# A minibinder for a Pseudomonas receiver domain

A phenylalanine on a helix of the target was the most distinctive residue of this site. It lay at one end of a run of leucine and valine side chains bordered by glutamate and arginine. The target was a response regulator receiver domain-containing protein from Pseudomonas, possibly represented here by a single domain, and the binder was a 92-residue miniprotein. Every structure and outcome below was a prediction, with no affinity measurement behind it.

Target sequence: MNVLLVDDTEFNRTLPRVLLERYGCRVSECSNGADALRMASEDDFDCVLLDIMMPGMSGIEVCQQLRRNPTLAQLRIIAYTAHALPAETCEIMAAGFDDILIKPIDIHNLLAMVGITAK

Starting binder sequence: SHFTKKERRKYILILAGLYVAYQYMDDGEYMDMHRPPDNIKVRVTRKDGNYYVRVNGKKEHRLTKKEVEDVIDALKKNPDDALNLLASLLQQ

This is the structural model for those sequences.
């Protein structure tokens, strides 16, 4: 399982990375939307955990651009956000995200969304 | 918040490990974590109500459950305060 973590805050990348690596995932990281788009086009990922609130290019914009690339149609894109108010949730799902994880991450929700069976 | 970039990454890795150990690990379990560019390796062990941190195979630091709870509580308010408290507890 290859996972891309996209978040501008190092702790917000480090916590899910530690969890995912503990369960045998290969994890790549970047800190901005431009690098996320580049990495997703250059490597094969099964899942992207994508921060919504990033300076510059937002996670919404990144998701929309990923969805415009037909070679990435099967890519799972999970929104990773501190808050998901009802209106915000609607905007996230409309952008083409497959699901939402709330910070700080819960291991069971993380593993379920990336398709790993937890003990 | 006067850490070098490498020191900050080390403490962030330890903090993530303590968070996982506190929330999800059973007694007697340990977890190894690695930060490749800086070649930082951390082991966190949960044992007998305490938490043990070893960086790069060196001296093991013991933290009590209360100390770990204090660090996690600080993290909920301000991540920089959590890093400062953690650094103080580890005397680094």
């Amino acid at each position: 399982m290859n996972v891309l973590l996209v978040d501008d805050t190092e702790f917000n990348r480090t916590l899910p990375r530690v969890l995912l690596e503990r369960y045998g995932c290969r994890v790549s990281e970047c800190s901005n939307g431009a690098d996320a788009l580049r990495m997703a086009s250059e490597d094969d990922f099964d899942c992207v955990l994508l921060d919504i609130m990033m300076p510059g290019m937002s996670g919404i914009e990144v998701c929309q651009q990923l969805r415009r690339n037909p070679t990435l149609a099967q890519l799972r894109i999970i929104a990773y956000t501190a808050h998901a108010l009802p209106a915000e949730t609607c905007e996230i799902m409309a952008a083409g995200f497959d699901d939402i994880l709330i910070k700080p991450i819960d291991i069971h929700n993380l593993l379920a969304m990336v398709g790993i069976t937890a003990k | 918040s006067h850490f070098t970039k490498k020191e900050r990454r080390k403490y962030i890795l330890i903090l993530a490990g303590l968070y996982v150990a506190y929330q999800y690990m059973d007694d007697g379990e340990y977890m190894d974590m690695h930060r490749p560019p800086d070649n930082i390796k951390v082991r966190v062990t949960r044992k007998d109500g305490n938490y043990y941190v070893r960086v790069n195979g060196k001296k093991e630091h013991r933290l009590t459950k209360k100390e770990v709870e204090d660090v996690i509580d600080a993290l909920k308010k301000n991540p920089d305060d959590a890093l400062n408290l953690l650094a103080s507890l580890l005397q680094q």

All edits were made in the binder. Each variant was compared with the parent sequence, meaning the best design up to that point.

## Helix 1 over target Phe11 and Leu15

The first variant, p.Ala16Arg, was computed to be strongly unfavorable. Binder Ala16 had rested against target Thr14 and Leu15 from the middle of helix 1, and with arginine there the binder could not be placed with confidence. A long, charged side chain probably could not fit where a methyl group had met a largely nonpolar surface.

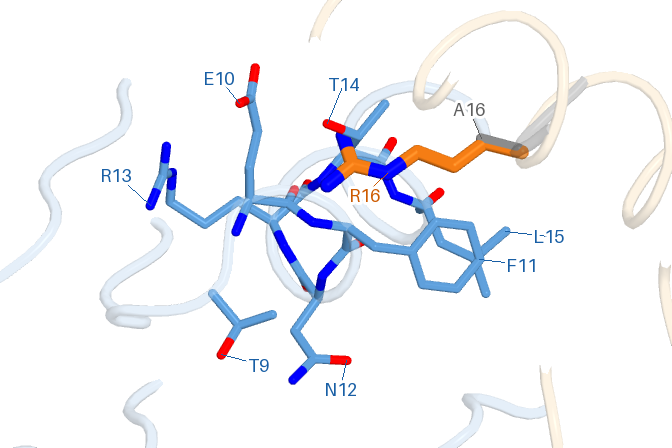
Close-up of p.Ala16Arg, laid onto the earlier pose near target Phe11, Thr14 and Leu15, with the old side chain gray, the new one orange and target residues blue. Dashes in these pictures mark polar contacts in a single prediction; the text goes by what most predictions agree on, which may be fewer bonds.

The pair p.Tyr19Phe and p.Met33Arg was expected to reduce affinity sharply. Binder Tyr19 had leaned on target Leu15, and Met33, on strand 1, had covered target Val18. No reliable pose emerged. Putting a charge over valine seemed more disruptive than removing a hydroxyl, but the edits were not separated.

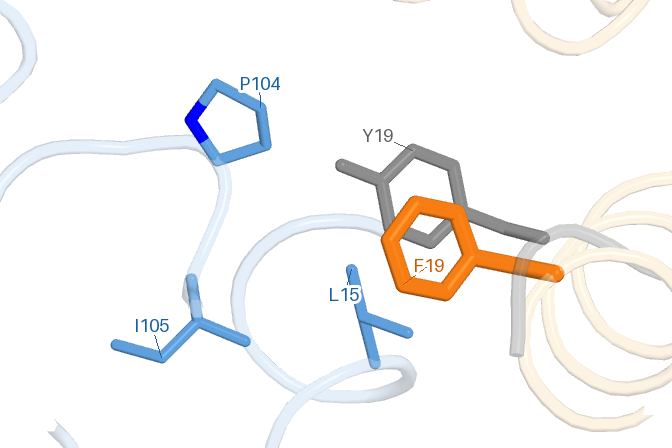
Close-up of p.Tyr19Phe with target Leu15, Pro104 and Ile105.

Combining p.Leu13Met, p.Ala16Arg and p.Tyr19Phe was computed to be very unfavorable. Binder Leu13 had only grazed target Thr14, Arg17 and Val18, and the variant's placement was again uncertain. Arg16 had produced such a result alone, so little could be learned about its companions.

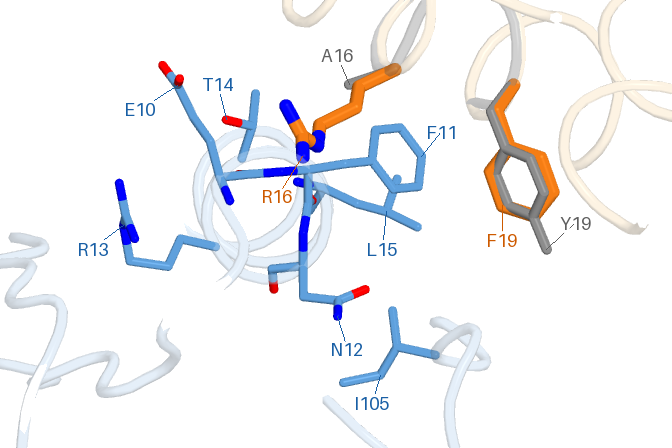
Close-up of p.Ala16Arg and p.Tyr19Phe, laid onto the earlier pose near target Thr14, Leu15 and Ile105.

With p.Leu15Tyr and p.Glu29Arg, expected affinity fell steeply. Binder Leu15 had lain against target Phe11, while binder Glu29, on strand 1, had formed a salt bridge with target Arg22. The variant had no dependable pose. Crowding at Phe11 and repulsion from Arg22 were both plausible causes.

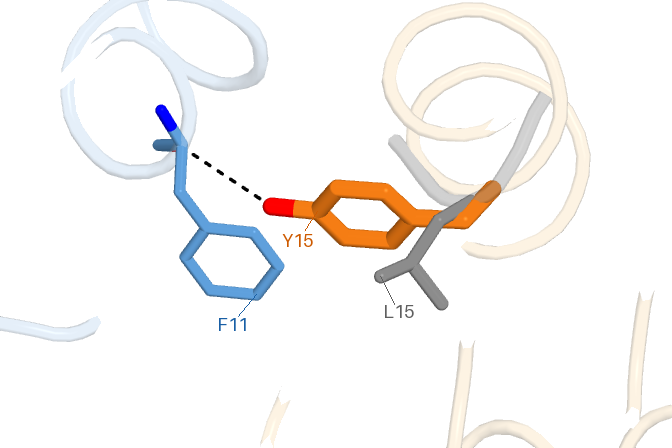
Close-up of p.Leu15Tyr with target Phe11.

A variant carrying p.Ile12Val and p.Ala16Pro was computed to be unfavorable. Binder Val12 kept the isoleucine's contacts with target Glu10, Phe11 and Thr14, and Pro16 added target Phe11 and Val18 to those of the alanine. Proline lacks the backbone NH that a helix needs, so strain may have outweighed the wider contact, although the smaller Val12 could also have contributed. The starting design remained the parent sequence.

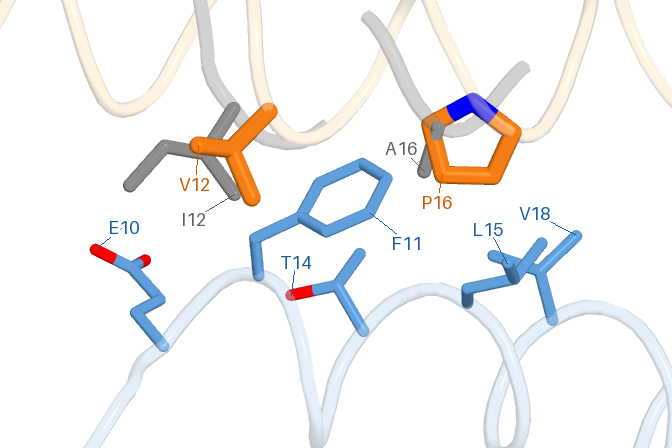
Close-up of p.Ala16Pro and p.Ile12Val with target Glu10, Phe11, Thr14, Leu15 and Val18.

## Strand 1 beside target Arg17

The single edit p.Arg35Glu was expected to enhance affinity. Binder Arg35 had made salt bridges with target Glu10 and Glu29, but it also sat close to the positive charges of target Arg13 and Arg17. Glu35 gave up those bridges and paired with Arg17 instead, suggesting that the nearby arginines mattered more here than the acids. Elsewhere, binder Tyr24 gained a hydrogen bond to target Asp106, and binder Glu29 lost its bridge to target Arg22. This variant became the parent sequence.

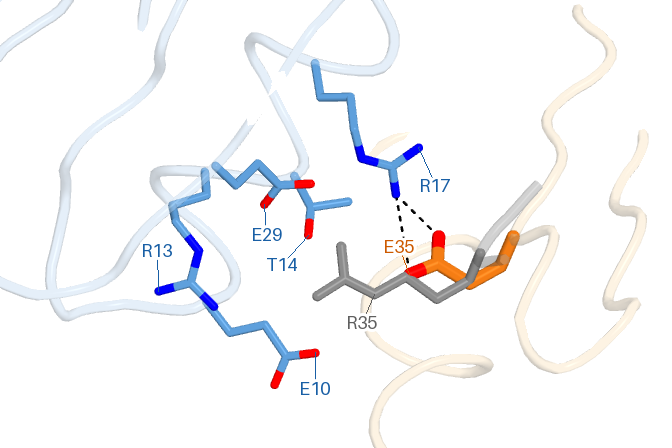
Close-up of p.Arg35Glu with target Glu10, Arg13, Arg17 and Glu29.

## The nonpolar face and its Glu10 border

Together, p.Ile12Ala and p.Tyr19Leu were computed to be highly unfavorable. Binder Ala12 still met target Phe11 and Thr14 but no longer reached Glu10. Leu19 merely brushed the target, whereas the tyrosine had rested on target Leu15 and Pro104. The binder shifted, and its Tyr24 lost hydrogen bonds to target Asp106 and the Ile107 backbone. Shrinking two side chains on one face may have left the helix poorly seated.

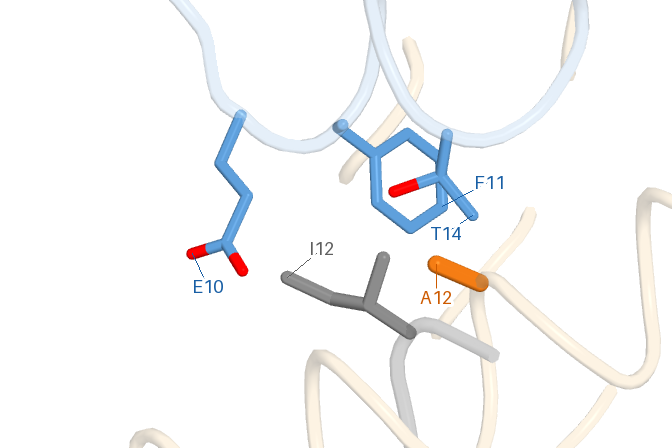
Close-up of p.Ile12Ala with target Glu10, Phe11 and Thr14.

The edits p.Ala16Tyr, p.Val20Leu and p.Met31Trp were expected to reduce affinity greatly. The original binder residues had touched target Leu15, Leu19 and Val18, respectively, and their replacements yielded no credible pose. Each added bulk to an existing contact, so overcrowding was a reasonable inference, though it could not be assigned to one position.

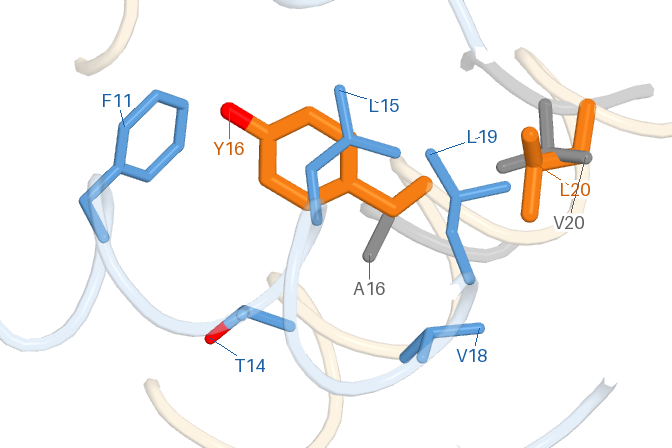
Close-up of p.Ala16Tyr and p.Val20Leu with target Phe11, Thr14, Leu15, Val18 and Leu19.

For p.Arg9Lys, p.Tyr19Leu and p.Val20Ala, the computed effect was about neutral. Binder Lys9 lost the arginine's faint touch on target Glu10, Leu19 kept target Leu15 but not Pro104, and Ala20 left target Leu19. The pose shifted, bringing binder Ile12, Leu13 and Ala16 against target Leu15, Val18 and Leu19, respectively. These new contacts may have offset the losses. Leucine at position 19 was thus tolerable in at least one setting, but the parent sequence was retained.

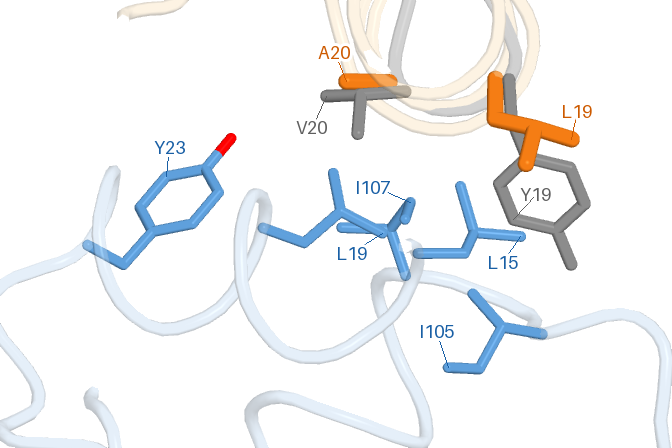
Close-up of p.Tyr19Leu and p.Val20Ala with target Leu15, Leu19 and Ile107, the old binder laid onto the new pose.

A variant with p.Arg8Thr, p.Ile12Val and p.Tyr19Phe was computed to be unfavorable. In the parent sequence, binder Arg8 formed a salt bridge with target Glu10, which the short, neutral threonine hardly reached. Val12 kept the same partners as isoleucine, and Phe19 held target Leu15 but lost Pro104. The missing charge pair was one likely cost, though it was not isolated.

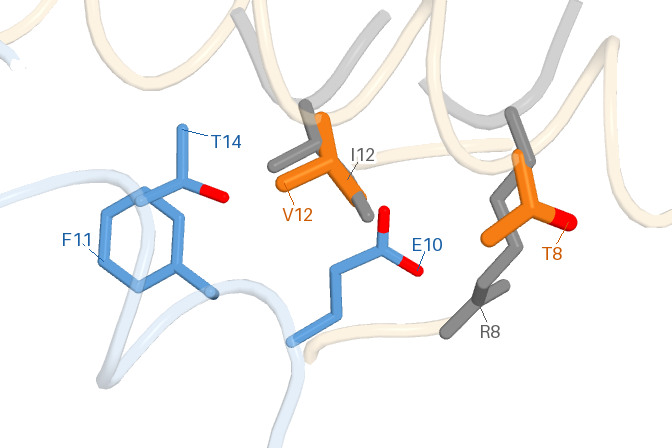
Close-up of p.Ile12Val and p.Arg8Thr with target Glu10, Phe11 and Thr14.

Introducing p.Ala16Val and p.Met33Arg was expected to reduce affinity by a wide margin. Binder Val16 touched target Phe11, Thr14 and Val18 as well as Leu15, but Arg33 abandoned the methionine's contact with Val18. Binder Val20 and Met31 also lost nonpolar contacts, and binder Glu35 parted from target Arg17. The branched valine may have wedged the surfaces apart, or the arginine may have lifted the strand.

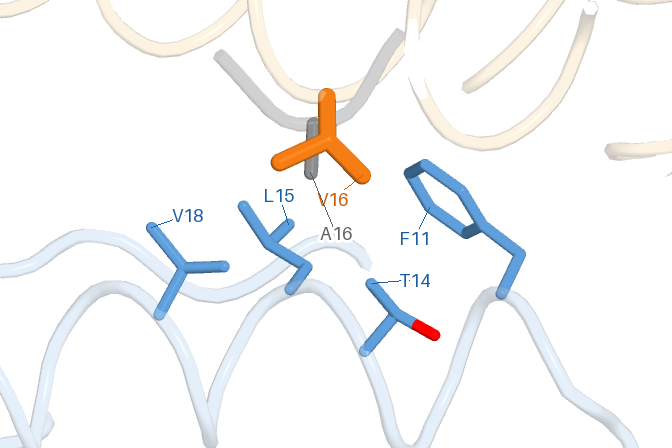
Close-up of p.Ala16Val with target Phe11, Thr14, Leu15 and Val18.

The combination of p.Arg8Glu and p.Leu75Thr was computed to be unfavorable. At binder position 8, attraction to target Glu10 gave way to neighboring negative charges. Thr75, on helix 2, still touched target Phe11, although with less nonpolar surface than leucine offered. Either change could have outweighed the return of the bridge between binder Glu29 and target Arg22.

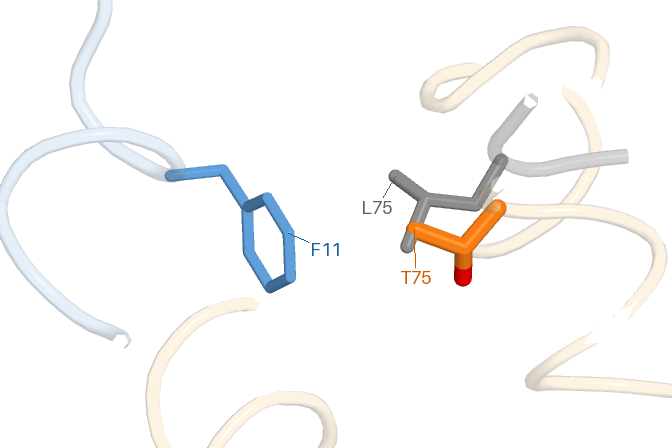
Close-up of p.Leu75Thr with target Phe11.

Expected affinity dropped markedly with p.Arg8Val, p.Leu13Phe and p.Tyr30Met. Binder Val8 could not replace the salt bridge to target Glu10, and Met30 lost the tyrosine's slight contact with target Arg22. Phe13 settled onto target Val18, but binder Leu15 came away from target Phe11 and binder Tyr19 from target Pro104. The new ring may have tilted the helix, although its effect could not be separated from the lost charge.

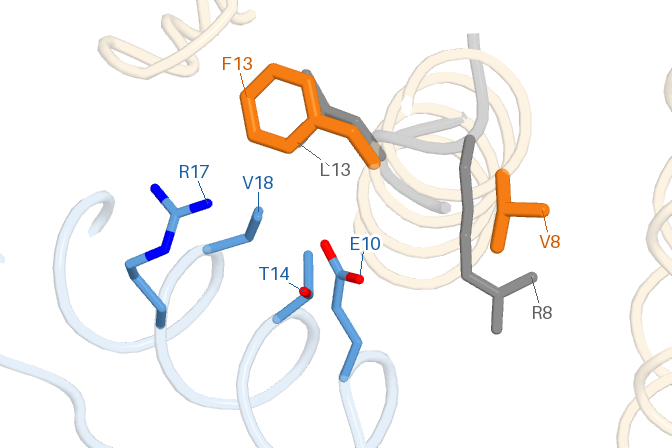
Close-up of p.Leu13Phe and p.Arg8Val with target Glu10, Thr14, Arg17 and Val18.

The variant bearing p.Tyr19Val, p.Lys65Glu and p.Gln91Asn was computed to be favorable. Binder Val19 kept target Leu15 and released Pro104. Positions 65 and 91, on helices 2 and 3, had no stable contact with the target before or after. Binder Gln23 gained hydrogen bonds to the backbone of target Ile105 and Ile107, while binder Tyr24 lost its bonds to that loop region. The smaller valine may have let Gln23 approach, but the distant edits could not be ruled out as contributors. All three passed into the parent sequence.

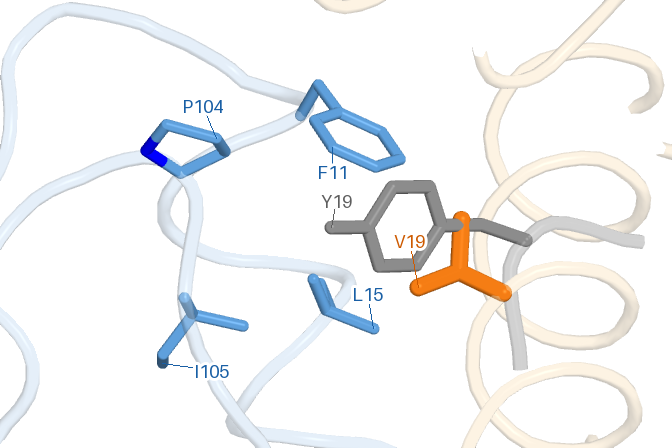
Close-up of p.Tyr19Val with target Phe11, Leu15, Pro104 and Ile105.

## From target Phe11 to the Arg22 and Ile107 rim

On its own, p.Met31Gln was expected to reduce affinity severely. Like the methionine, binder Gln31 lay against target Val18 and Arg22, and it even added a hydrogen bond to Arg22. However, binder Gln23 lost its hold on target Ile105 and Ile107. A polar amide probably suited the valine surface poorly, and its new bond may have drawn the binder out of position.

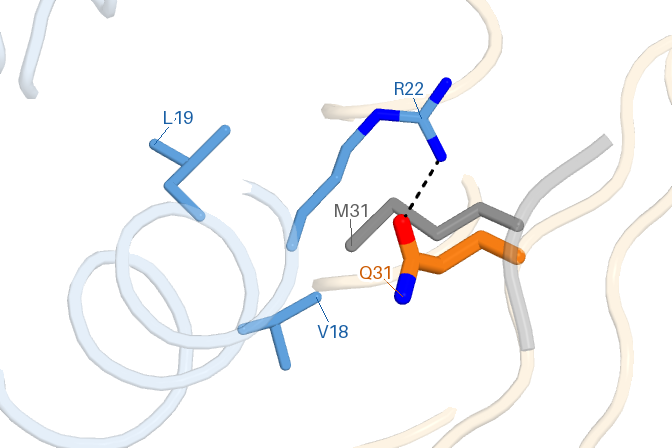
Close-up of p.Met31Gln with target Val18, Leu19 and Arg22.

The isomeric edit p.Leu15Ile was computed to be unfavorable. Binder Ile15 still met target Phe11, and the only loss was a distant backbone hydrogen bond from binder Tyr24 to target Lys119. The contacts offered little explanation. Branching closer to the backbone may have fitted the ring less well.

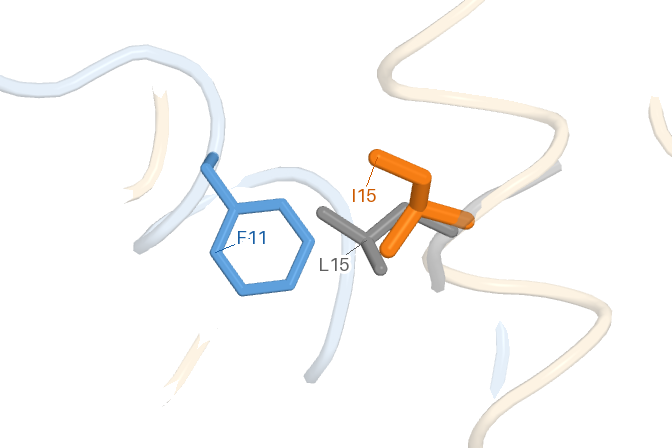
Close-up of p.Leu15Ile with target Phe11.

Taken together, p.Ile12Met, p.Tyr24Glu and p.Glu35Asp were expected to reduce affinity. Binder Met12 lost target Thr14. Tyr24 had spread across target Tyr23, Ile107, His108, Leu111, Ala118 and Lys119, whereas Glu24 kept only a hydrogen bond to Tyr23 and contact with Ile107. The shorter Asp35 lost the bridge to target Arg17 while remaining near the like charge of target Glu10. Binder Gln23 also lost its bonds to the target backbone, leaving several possible causes.

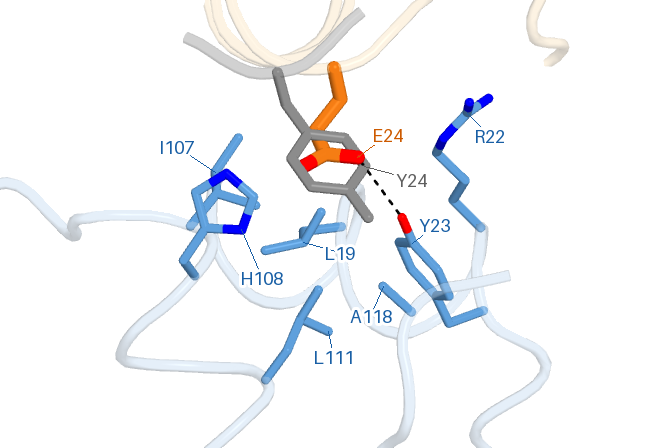
Close-up of p.Tyr24Glu with target Arg22, Tyr23, Ile107, His108, Leu111 and Ala118.

The adjacent edits p.Tyr24Asp and p.Met25Phe were computed to be favorable. Binder Asp24 surrendered much of the tyrosine's footprint but kept target Tyr23, Ile107 and a backbone hydrogen bond to Lys119. It also formed a salt bridge with target Arg22, which Glu24 had not done. In the following loop, binder Met25 had scarcely reached target Lys119, whereas Phe25 lay against Arg22. An acid and an aromatic ring can both suit an arginine, so either or both may have helped. The pair joined the parent sequence.

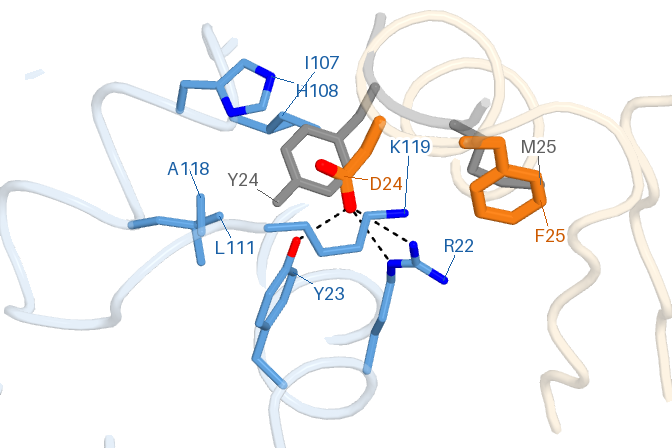
Close-up of p.Tyr24Asp and p.Met25Phe with target Arg22, Tyr23, Ile107 and Lys119.

With p.Val19Tyr and p.Lys41Pro, expected affinity was essentially unchanged. The restored binder Tyr19 reached beyond target Leu15 to Pro104, Ile105 and Ile107 and formed a hydrogen bond with the Ile105 backbone. Position 41, on strand 2, stayed clear of the target. Binder Arg9 lost a bridge to target Glu10, and binder Asp24 lost contact with target Ile107. These losses, or proline in a strand, may have canceled the gain, and the edits were not kept.

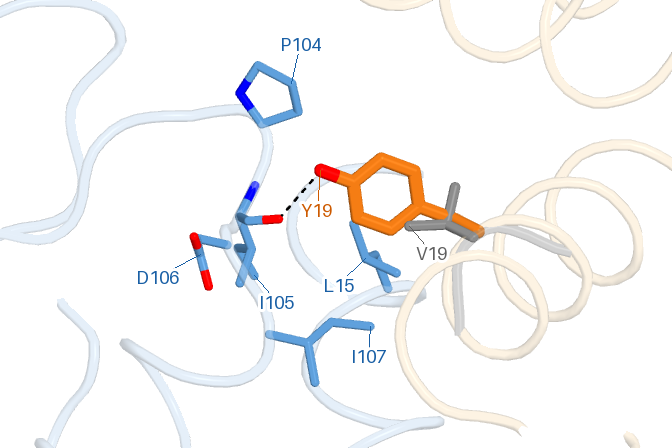
Close-up of p.Val19Tyr with target Leu15, Pro104, Ile105 and Ile107.

## The whole interface

The best design carried p.Tyr19Val, p.Tyr24Asp, p.Met25Phe, p.Arg35Glu, p.Lys65Glu and p.Gln91Asn. It was computed to be far more favorable than the starting design, and its interface was predicted with confidence.

Final binder sequence: SHFTKKERRKYILILAGLVVAYQDFDDGEYMDMHEPPDNIKVRVTRKDGNYYVRVNGKKEHRLTEKEVEDVIDALKKNPDDALNLLASLLNQ

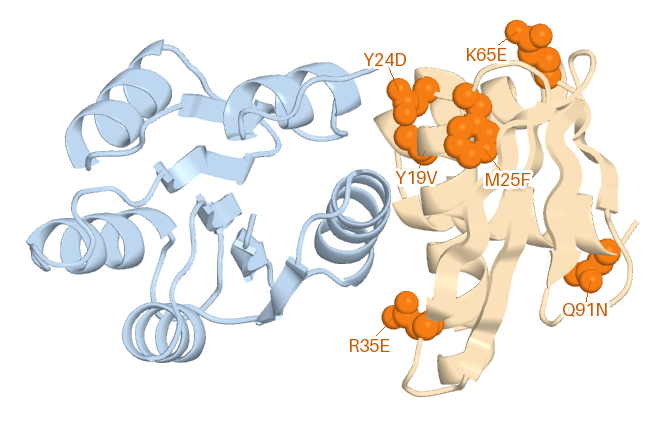
The whole final complex, with the target pale blue, the binder pale orange and side chains that differ from the start as orange spheres.

The predictions favored a closely fitted nonpolar center. Binder Ile12, Leu15 and Leu75 gathered around target Phe11, Ala16 and Val19 met target Leu15, and Val20 met target Leu19. Binder Met31 and Met33 covered target Val18. Single edits supported alanine at 16, leucine at 15 and methionine at 31, while position 19 accepted valine, tyrosine or leucine depending on context.

At the edges, the predictions favored matched charges, most clearly a glutamate at binder position 35 to reach target Arg17. They also supported arginine at 8 or 9 near target Glu10, and Asp24, Phe25 and Glu29 around target Arg22, although these were never tested singly. Binder Gln23 supplied hydrogen bonds to the backbone of target Ile105 and Ile107.

The features to avoid, by the same predictions, were bulk or proline at binder position 16, polar or charged side chains over target Val18, and like charges facing target Glu10, Arg17 or Arg22. An added contact did not by itself improve predicted affinity, and it often came with the loss of others across the site.